# Mutations in an antibody Fv modelled against a HicB-like antitoxin

A tyrosine on a β-strand marks the site studied here on a bacterial HicB-like antitoxin domain-containing protein. The site also takes in a proline-rich loop and a helical surface that mixes glutamates with hydrophobic side chains.

Target sequence: MKNYAVVYEWAGSNYSAYVPDIPGCVACGDTLQETEELIKEAIELYLEVLKEDGKPIPKPSTKVGQVAVMI

Starting Fv: VH: QVQLVQSGAEVKKPGASVKVSCKGSGYTFTKRILHWVRQAPGQRLEWIGEIILRKGKAKYNQKFKGRVTLTVDISASTAYMELSSLRSEDTAVYYCARQKVEPPGILEIWGQGTLVTVSS VL: DVVMTQSPLSLPVTPGEPASISCRSSQSLQLSNGFALLNWYLQKPGQSPQLLIYGASDRASGVPDRFSGSGSGTDFTLKISRVEAEDVGVYYCMQFLHSPRTFGQGTKVEIK

The predicted pose of the binder on its target:
């Protein structure tokens, strides 16, 4: 089991998600929950194809966090 | 060899529906995301929606909300786009296109296109 | 919707000369890791679109090296170092980051 960081962006009327460690792996949804489900499917499809083709799995190397600041 | 073969041209009246098929070849059809794109005469390409073929889960351009349905018949390796309540401005060539998985984020394989003409 | 704006819309060229096509997006297509979700397609007369460039700068398989892409953020360029007769058609940029996916107006390249 591997954990890939996912970035979610509000794009004005829906969400876009991308995976920093898998360039081009994106999904879009109307809610955050839907977008989480869609990007998971996109990652799973990508990894399945890599495994079938005998290609190396990208190493998850990105971490995301939040920092509280006073401004 | 990977091909997407679409159904033939259609002529429809306003208010009718059309269902365009897109048949994939190769045993990995269901391990893909398929997109539908149209092009009205002399106009730019316009994205209609996408479907995760193994789940039958679709997302649509809001412009077509309520009028378009994307489906798949896994056993037939065939996807469908149905557009209802047709108007003359829906006259276009409709394409299916397969999203490449590796590298992701591109539409590499396109069907030959299906002309749908909506006229009185 | 992300608006994709191409320039020029019509590009008559002399064979053997360079050509350059601009694409601007109304929102950044750049990811935090530097990858840009911007693709280029060529639609030859009477044909389906075919992929030329993905990720702003990477050539698709089988695409001649006279085609190159560059740019970042909201501004992208496709260049053809020496135009050949087989390069005629309409070139489209496409963003793949946001829904709906959107295309530019197209740039018609033709031999003059």
């Amino acid at each position: 089991m591997k954990n890939y960081a996912v970035v979610y962006e509000w794009a004005g009327s829906n969400y876009s998600a991308y995976v920093p460690d898998i360039p081009g792996c994106v999904a879009c949804g109307d809610t955050l929950q839907e977008t989480e489900e869609l990007i998971k499917e996109a990652i799973e499809l990508y990894l399945e194809v890599l495994k079938e083709d005998g290609k190396p799995i990208p190493k998850p190397s990105t971490k995301v966090g939040q920092v509280a600041v006073m401004i | 060899q990977v091909q997407l073969v679409q159904s033939g041209a259609e002529v429809k009246k306003p208010g009718a529906s059309v269902k365009v098929s897109c048949k994939g070849s190769g045993y990995t059809f269901t391990k893909r995301i398929l997109h539908w794109v149209r092009q009205a005469p002399g106009q730019r390409l316009e994205w209609i929606g996408e479907i995760i073929l193994r789940k039958g889960k679709a997302k649509y351009n809001q412009k077509f909300k309520g009028r378009v349905t994307l489906t798949v018949d896994i056993s037939a390796s065939t996807a469908y786009m149905e557009l209802s309540s047709l108007r003359s401005e829906d006259t276009a060539v409709y394409y299916c296109a397969r999203q490449k998985v590796e590298p992701p984020g591109i539409l590499e394989i396109w069907g030959q296109g299906t002309l749908v003409t909506v006229s009185s | 919707d992300v608006v994709m704006t191409q320039s020029p819309l019509s590009l008559p060229v002399t064979p053997g000369e360079p050509a350059s096509i601009s694409c601007r997006s109304s929102q950044s297509l750049q990811l935090s890791n530097g990858f840009a979700l911007l693709n280029w397609y060529l639609q030859k007369p009477g044909q389906s679109p075919q992929l030329l460039i993905y990720g702003a700068s990477d050539r698709a398989s089988g695409v001649p090296d006279r085609f190159s892409g560059s740019g970042s953020g909201t501004d992208f360029t496709l260049k053809i170092s020496r135009v050949e007769a087989e390069d005629v058609g309409v070139y489209y940029c496409m963003q793949f980051l946001h829904s709906p996916r959107t295309f530019g107006q197209g740039t018609k390249v033709e031999i003059k």

All structures and outcomes were computed, so they describe the predicted quality of an interface and were never tested experimentally. Heavy-chain and light-chain residues belong to the antibody and are numbered sequentially along each chain. Each variant was made from the parent sequence, the best design at that point.

## Heavy-chain K31A, R54D and P104N

The variant with heavy-chain K31A, R54D and P104N underperformed in silico. Ala31 lost the salt bridge to target Glu52, and Asp54 replaced bridges to target Glu41, Glu44 and Glu48 with a like charge near Glu48. In CDR-H3, Asn104 gained hydrogen bonds to the target backbone but gave up proline's packing against target Tyr46. Either the charge changes or the lost packing could have been responsible.

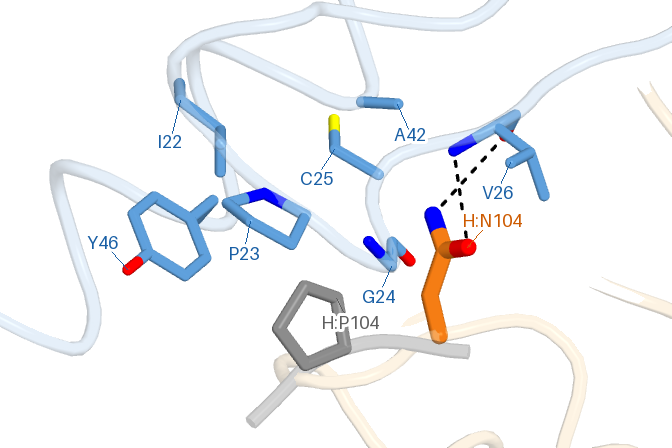
Heavy-chain P104N, with the old side chain gray, the new one orange, and target residues including Gly24, Val26 and Tyr46 blue. Dashes in these pictures mark polar contacts in a single prediction; the text follows the consensus of the predictions, so the two can differ.

## Heavy-chain I33Y and R54D

Heavy-chain I33Y with R54D came out ahead in the prediction and became the parent sequence. Tyr33 lay against target Leu45, as isoleucine had, while Asp54 made no stable contact. Heavy-chain Lys55 lost its bridge to target Glu41, but heavy-chain Lys31 gained one to target Glu48 and also reached Leu45. The larger ring and the new lysine contacts may have outweighed the lost bridges.

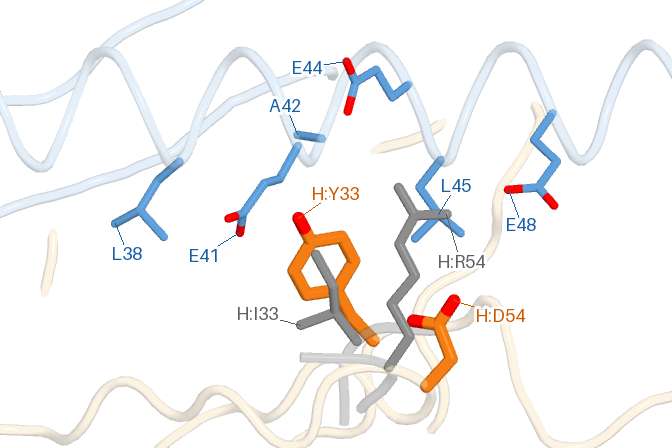
Heavy-chain I33Y and R54D beside target Glu41, Glu44, Leu45 and Glu48.

## Light-chain S32M and F96D

Light-chain S32M and F96D produced a large predicted loss. In the parent sequence, Ser32 had hydrogen-bonded to target Tyr18 and Phe96 had covered target Val26. The variant could not be placed reliably, so its contacts were unknown, although a carboxylate would plausibly be a poor neighbour for valine.

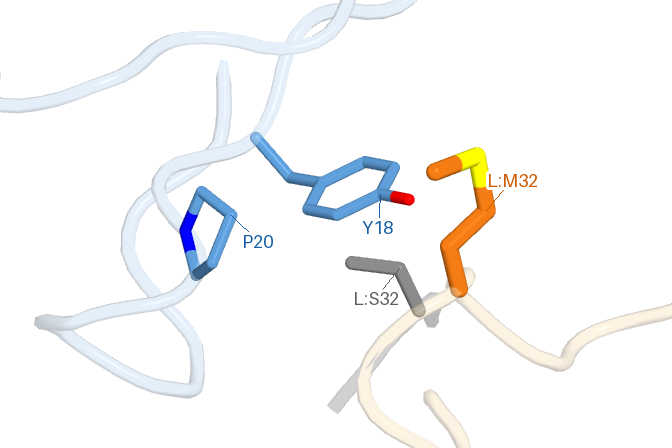
Light-chain S32M, laid onto the parent's pose, near target Tyr18 and Pro20.

## Heavy-chain K59Q with light-chain S32R and L97D

Combining heavy-chain K59Q with light-chain S32R and L97D left the variant far behind in the prediction. Heavy-chain Gln59 still touched target Leu38 but lost the salt bridges to Asp30 and Glu34. Light-chain Arg32 and Asp97 kept their backbone hydrogen bonds, though serine's additional bond to target Tyr18 disappeared. Removing a lysine from this acidic patch probably contributed.

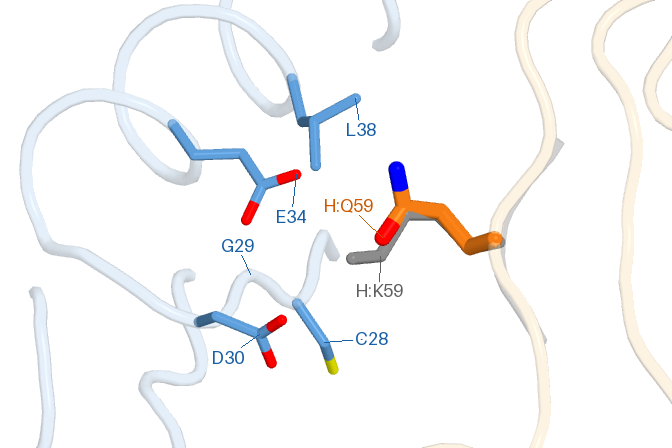
Heavy-chain K59Q near target Asp30, Glu34 and Leu38.

## Heavy-chain K57Y with light-chain Q27A

Heavy-chain K57Y with light-chain Q27A finished about level with the parent sequence and was not kept. Tyr57 traded a salt bridge with target Glu41 for a hydrogen bond to Glu34 and packing against Leu38. Light-chain Ala27 lost a hydrogen bond to the backbone of target Ala11. Gains and losses apparently cancelled.

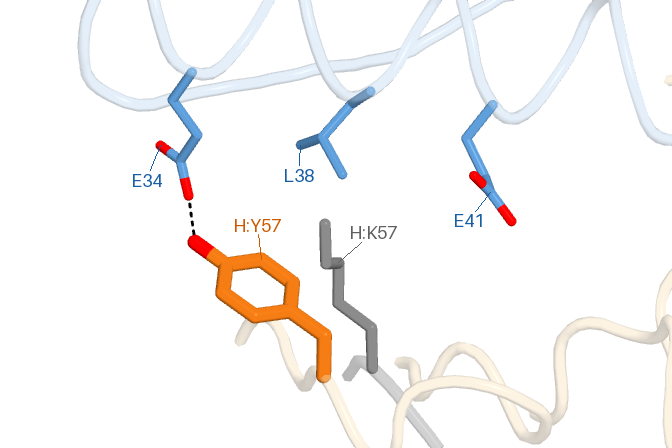
Heavy-chain K57Y with target Glu34, Leu38 and Glu41.

## Light-chain S32I, N33Y and L97Y

Light-chain S32I, N33Y and L97Y outperformed the parent sequence in silico, and all three were carried forward. Ile32 gave up hydrogen bonding to target Tyr18 but rested against both Tyr18 and Pro20. Light-chain Tyr33 stayed on target Pro20 and hydrogen-bonded to Thr62. Where leucine had offered only a backbone bond to target Ser16, light-chain Tyr97 spread over target Ser16, Tyr18 and Val26 and hydrogen-bonded to Glu9. Tyrosine probably suited this mixed surface by pairing a broad ring with a polar tip.

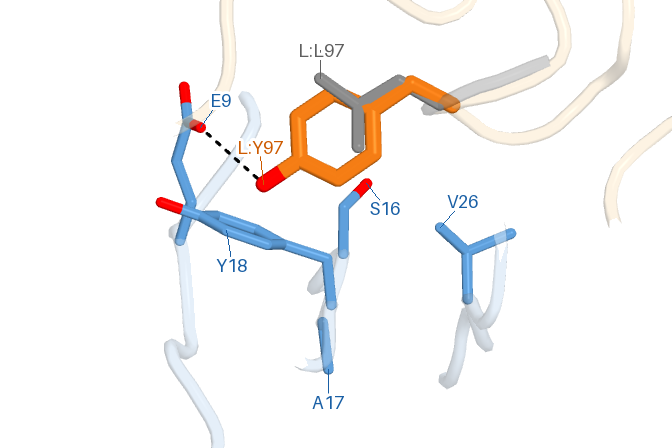
Light-chain L97Y with target Glu9, Ser16, Tyr18 and Val26.

## Heavy-chain K31L with light-chain S99L

A predicted loss followed heavy-chain K31L with light-chain S99L. Leu31 retained contact with target Leu45 but could not form lysine's salt bridges to Glu48 and Glu52. Light-chain Leu99 stayed against target Cys28 and lost the backbone hydrogen bond to Asn14. Both leucines thus shed polar interactions without finding new partners, a likely cause of the decline.

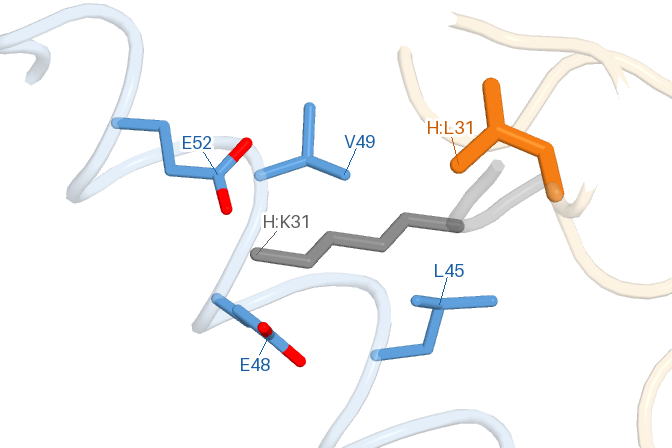
Heavy-chain K31L beside target Leu45, Glu48 and Glu52.

## Heavy-chain R32Y and E102I with light-chain Y97L

Heavy-chain R32Y and E102I with light-chain Y97L came out behind in the prediction. Heavy-chain position 32 went from marginal contact to none that persisted, and Ile102 added target Val49 to the existing contacts with Tyr46 and Leu50. Light-chain Leu97 fell back to a backbone bond with target Ser16. Losing that tyrosine's packing and its bond to target Glu9 was a plausible explanation, though not an isolated one.

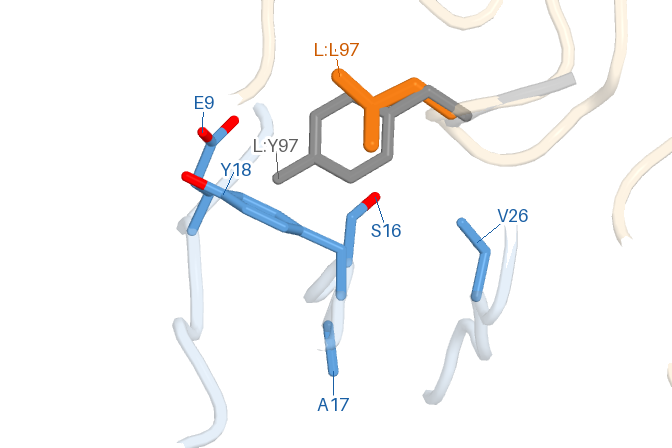
Light-chain Y97L with target Glu9, Ser16, Tyr18 and Val26.

## Heavy-chain D54R with light-chain S99L

Heavy-chain D54R paired with light-chain S99L underperformed in silico. Arg54 regained bridges to target Glu41 and Glu48, while heavy-chain Lys57 switched from target Glu41 to Glu34. Light-chain Leu99 again lacked the bond to target Asn14. The restored bridges either did not help or were outweighed.

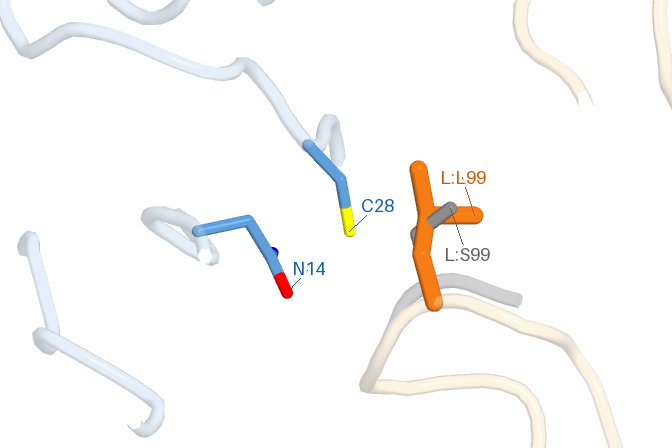
Light-chain S99L near target Asn14 and Cys28.

## Heavy-chain V101L with light-chain F35A

With heavy-chain V101L and light-chain F35A, the predicted loss was large. Leu101 kept target Val49 but shifted from Tyr46 to Leu45. Light-chain Ala35 no longer reached target Pro23 and Gly24, and nearby light-chain Ile32 came away from target Tyr18 and Pro20. The phenylalanine may therefore have helped seat the whole CDR-L1 loop.

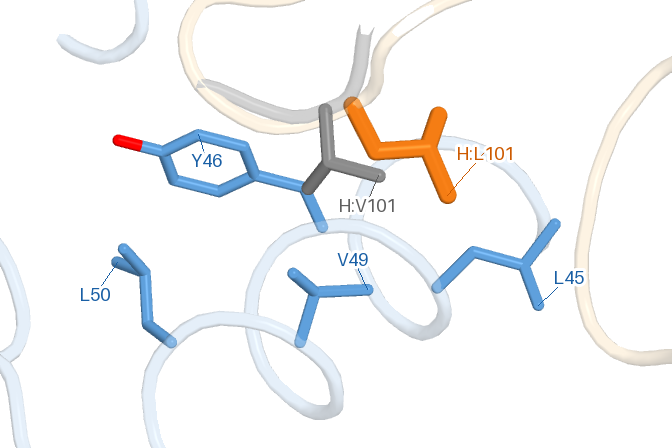
Heavy-chain V101L among target Leu45, Tyr46, Val49 and Leu50.

## Light-chain Y33Q and F96G

Light-chain Y33Q with F96G fell far behind in the prediction. Gln33 kept contact with target Pro20 but lost the bond to Thr62, and light-chain Gly96 only grazed target Val26. Replacing a ring with glycine probably left a gap, and CDR-H3 also lost some packing against the target helix.

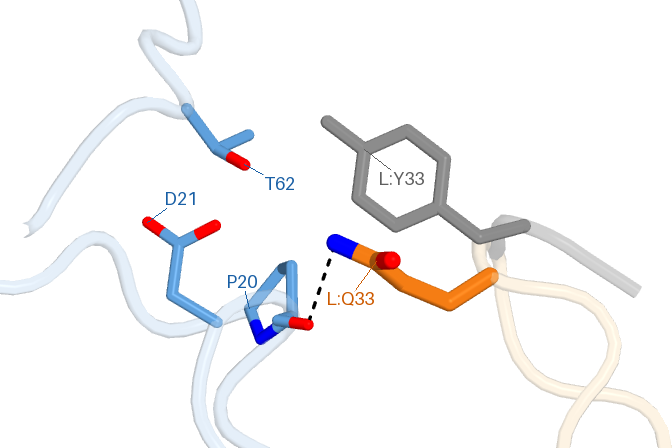
Light-chain Y33Q near target Pro20, Asp21 and Thr62.

## Light-chain I32S and Y33N

The light-chain reversions I32S and Y33N gave a predicted loss. Hydrogen bonds to target Tyr18 and the Pro20 backbone returned, replacing isoleucine's packing and tyrosine's bond to target Thr62. Because light-chain Tyr97 remained, the Ile32 and Tyr33 pair evidently made its own contribution, perhaps by covering more nonpolar surface.

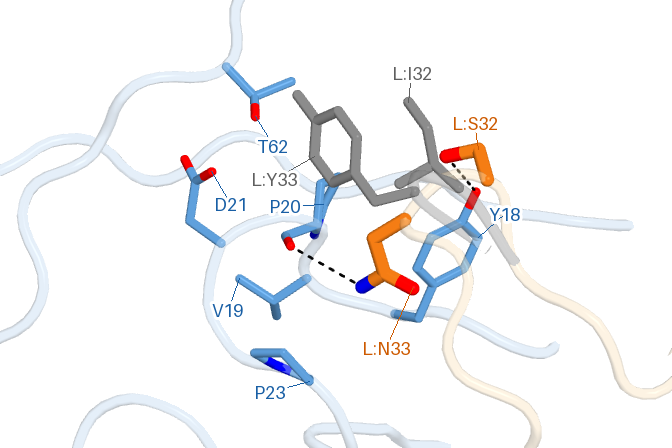
Light-chain I32S and Y33N with target Tyr18, Pro20 and Thr62.

## Heavy-chain D54R with light-chain Y33N

The variant carrying heavy-chain D54R and light-chain Y33N underperformed in silico. Arg54 bridged to target Glu48, but heavy-chain Lys57 lost its bridge to target Glu41. Light-chain Asn33 bonded to the backbone of target Pro20 instead of to Thr62. This fitted a preference for tyrosine there, although the arginine could also have been costly.

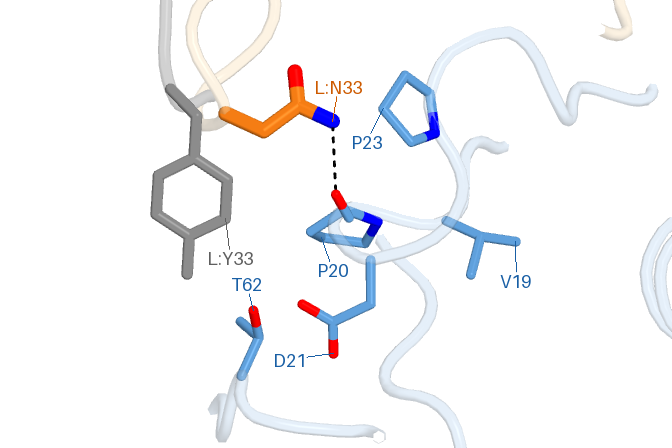
Light-chain Y33N near target Pro20, Pro23 and Thr62.

## Heavy-chain E102I and P104G

Heavy-chain E102I and P104G brought a large predicted loss. Ile102 kept target Tyr46 but moved from Leu50 to Gly24 and Cys25. Heavy-chain Gly104 made only a backbone hydrogen bond to target Gly24, whereas proline had nestled against Gly24, Cys25 and Tyr46. Exchanging rigid proline for flexible glycine may also have loosened CDR-H3.

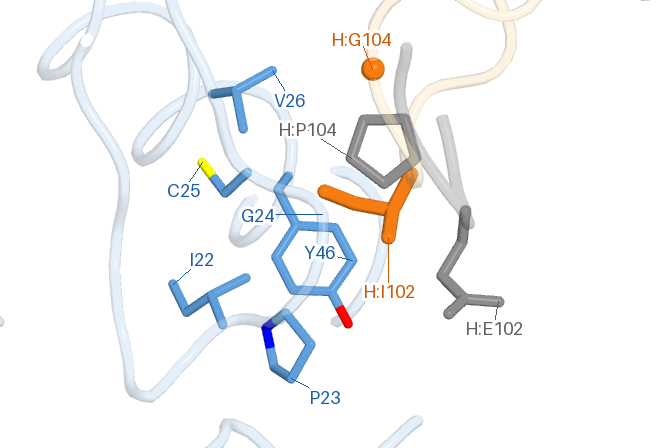
Heavy-chain E102I and P104G, with the parent laid onto the new pose, near target Gly24, Cys25 and Tyr46.

## Heavy-chain K57R with light-chain F35D and F96M

Heavy-chain K57R with light-chain F35D and F96M came out behind in the prediction. Arg57 preserved the bridge to target Glu41. Light-chain Asp35, however, lost target Pro23 and Gly24, and light-chain Met96 scarcely reached target Val26. Light-chain Ile32 lost its packing too, as in the variant containing F35A, which pointed to the missing rings as the likelier cause.

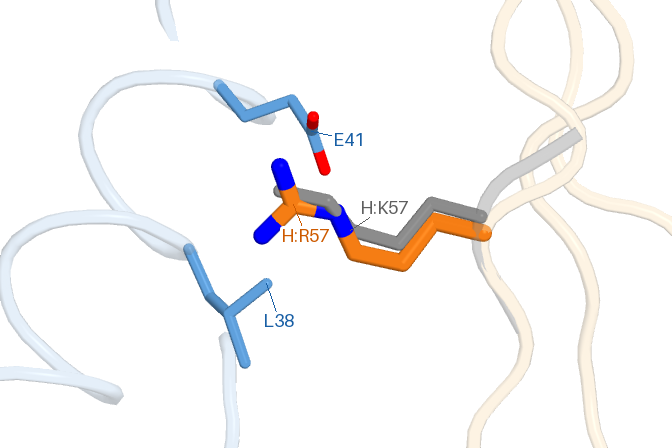
Heavy-chain K57R beside target Leu38 and Glu41.

## The final design and what the predictions favored

The best design combined heavy-chain I33Y and R54D with light-chain S32I, N33Y and L97Y. It far outperformed the starting Fv in silico, and its interface was modelled with confidence.

Final Fv: VH: QVQLVQSGAEVKKPGASVKVSCKGSGYTFTKRYLHWVRQAPGQRLEWIGEIILDKGKAKYNQKFKGRVTLTVDISASTAYMELSSLRSEDTAVYYCARQKVEPPGILEIWGQGTLVTVSS VL: DVVMTQSPLSLPVTPGEPASISCRSSQSLQLIYGFALLNWYLQKPGQSPQLLIYGASDRASGVPDRFSGSGSGTDFTLKISRVEAEDVGVYYCMQFYHSPRTFGQGTKVEIK

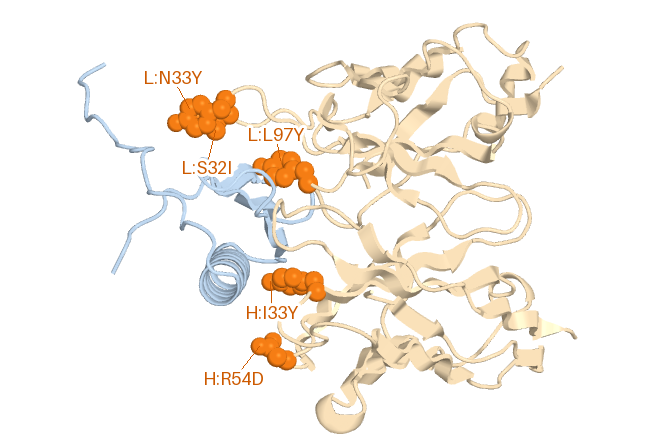
The final complex, with the target pale blue, the antibody pale orange and side chains that differ from the start as orange spheres.

Mutations were always made in groups, so preferences at single positions remain inferences. Around target Tyr18, Pro20, Pro23 and Val26, the predictions favored bulky, mostly aromatic light-chain residues: Ile32, Tyr33, Phe35, Phe96 and Tyr97, with the tyrosines also bonding to target Thr62 and Glu9. Along the helix, they favored heavy-chain Tyr33, Val101 and Pro104 against target Leu45, Tyr46 and Val49, with heavy-chain Lys31 and Lys59 meeting the flanking acids. Heavy-chain position 57 appeared more tolerant, and position 54 did not need a salt bridge.

The predictions disfavored variants that removed the light-chain rings, neutralized heavy-chain Lys31 or Lys59, replaced heavy-chain Pro104, or carried heavy-chain E102I or light-chain S99L.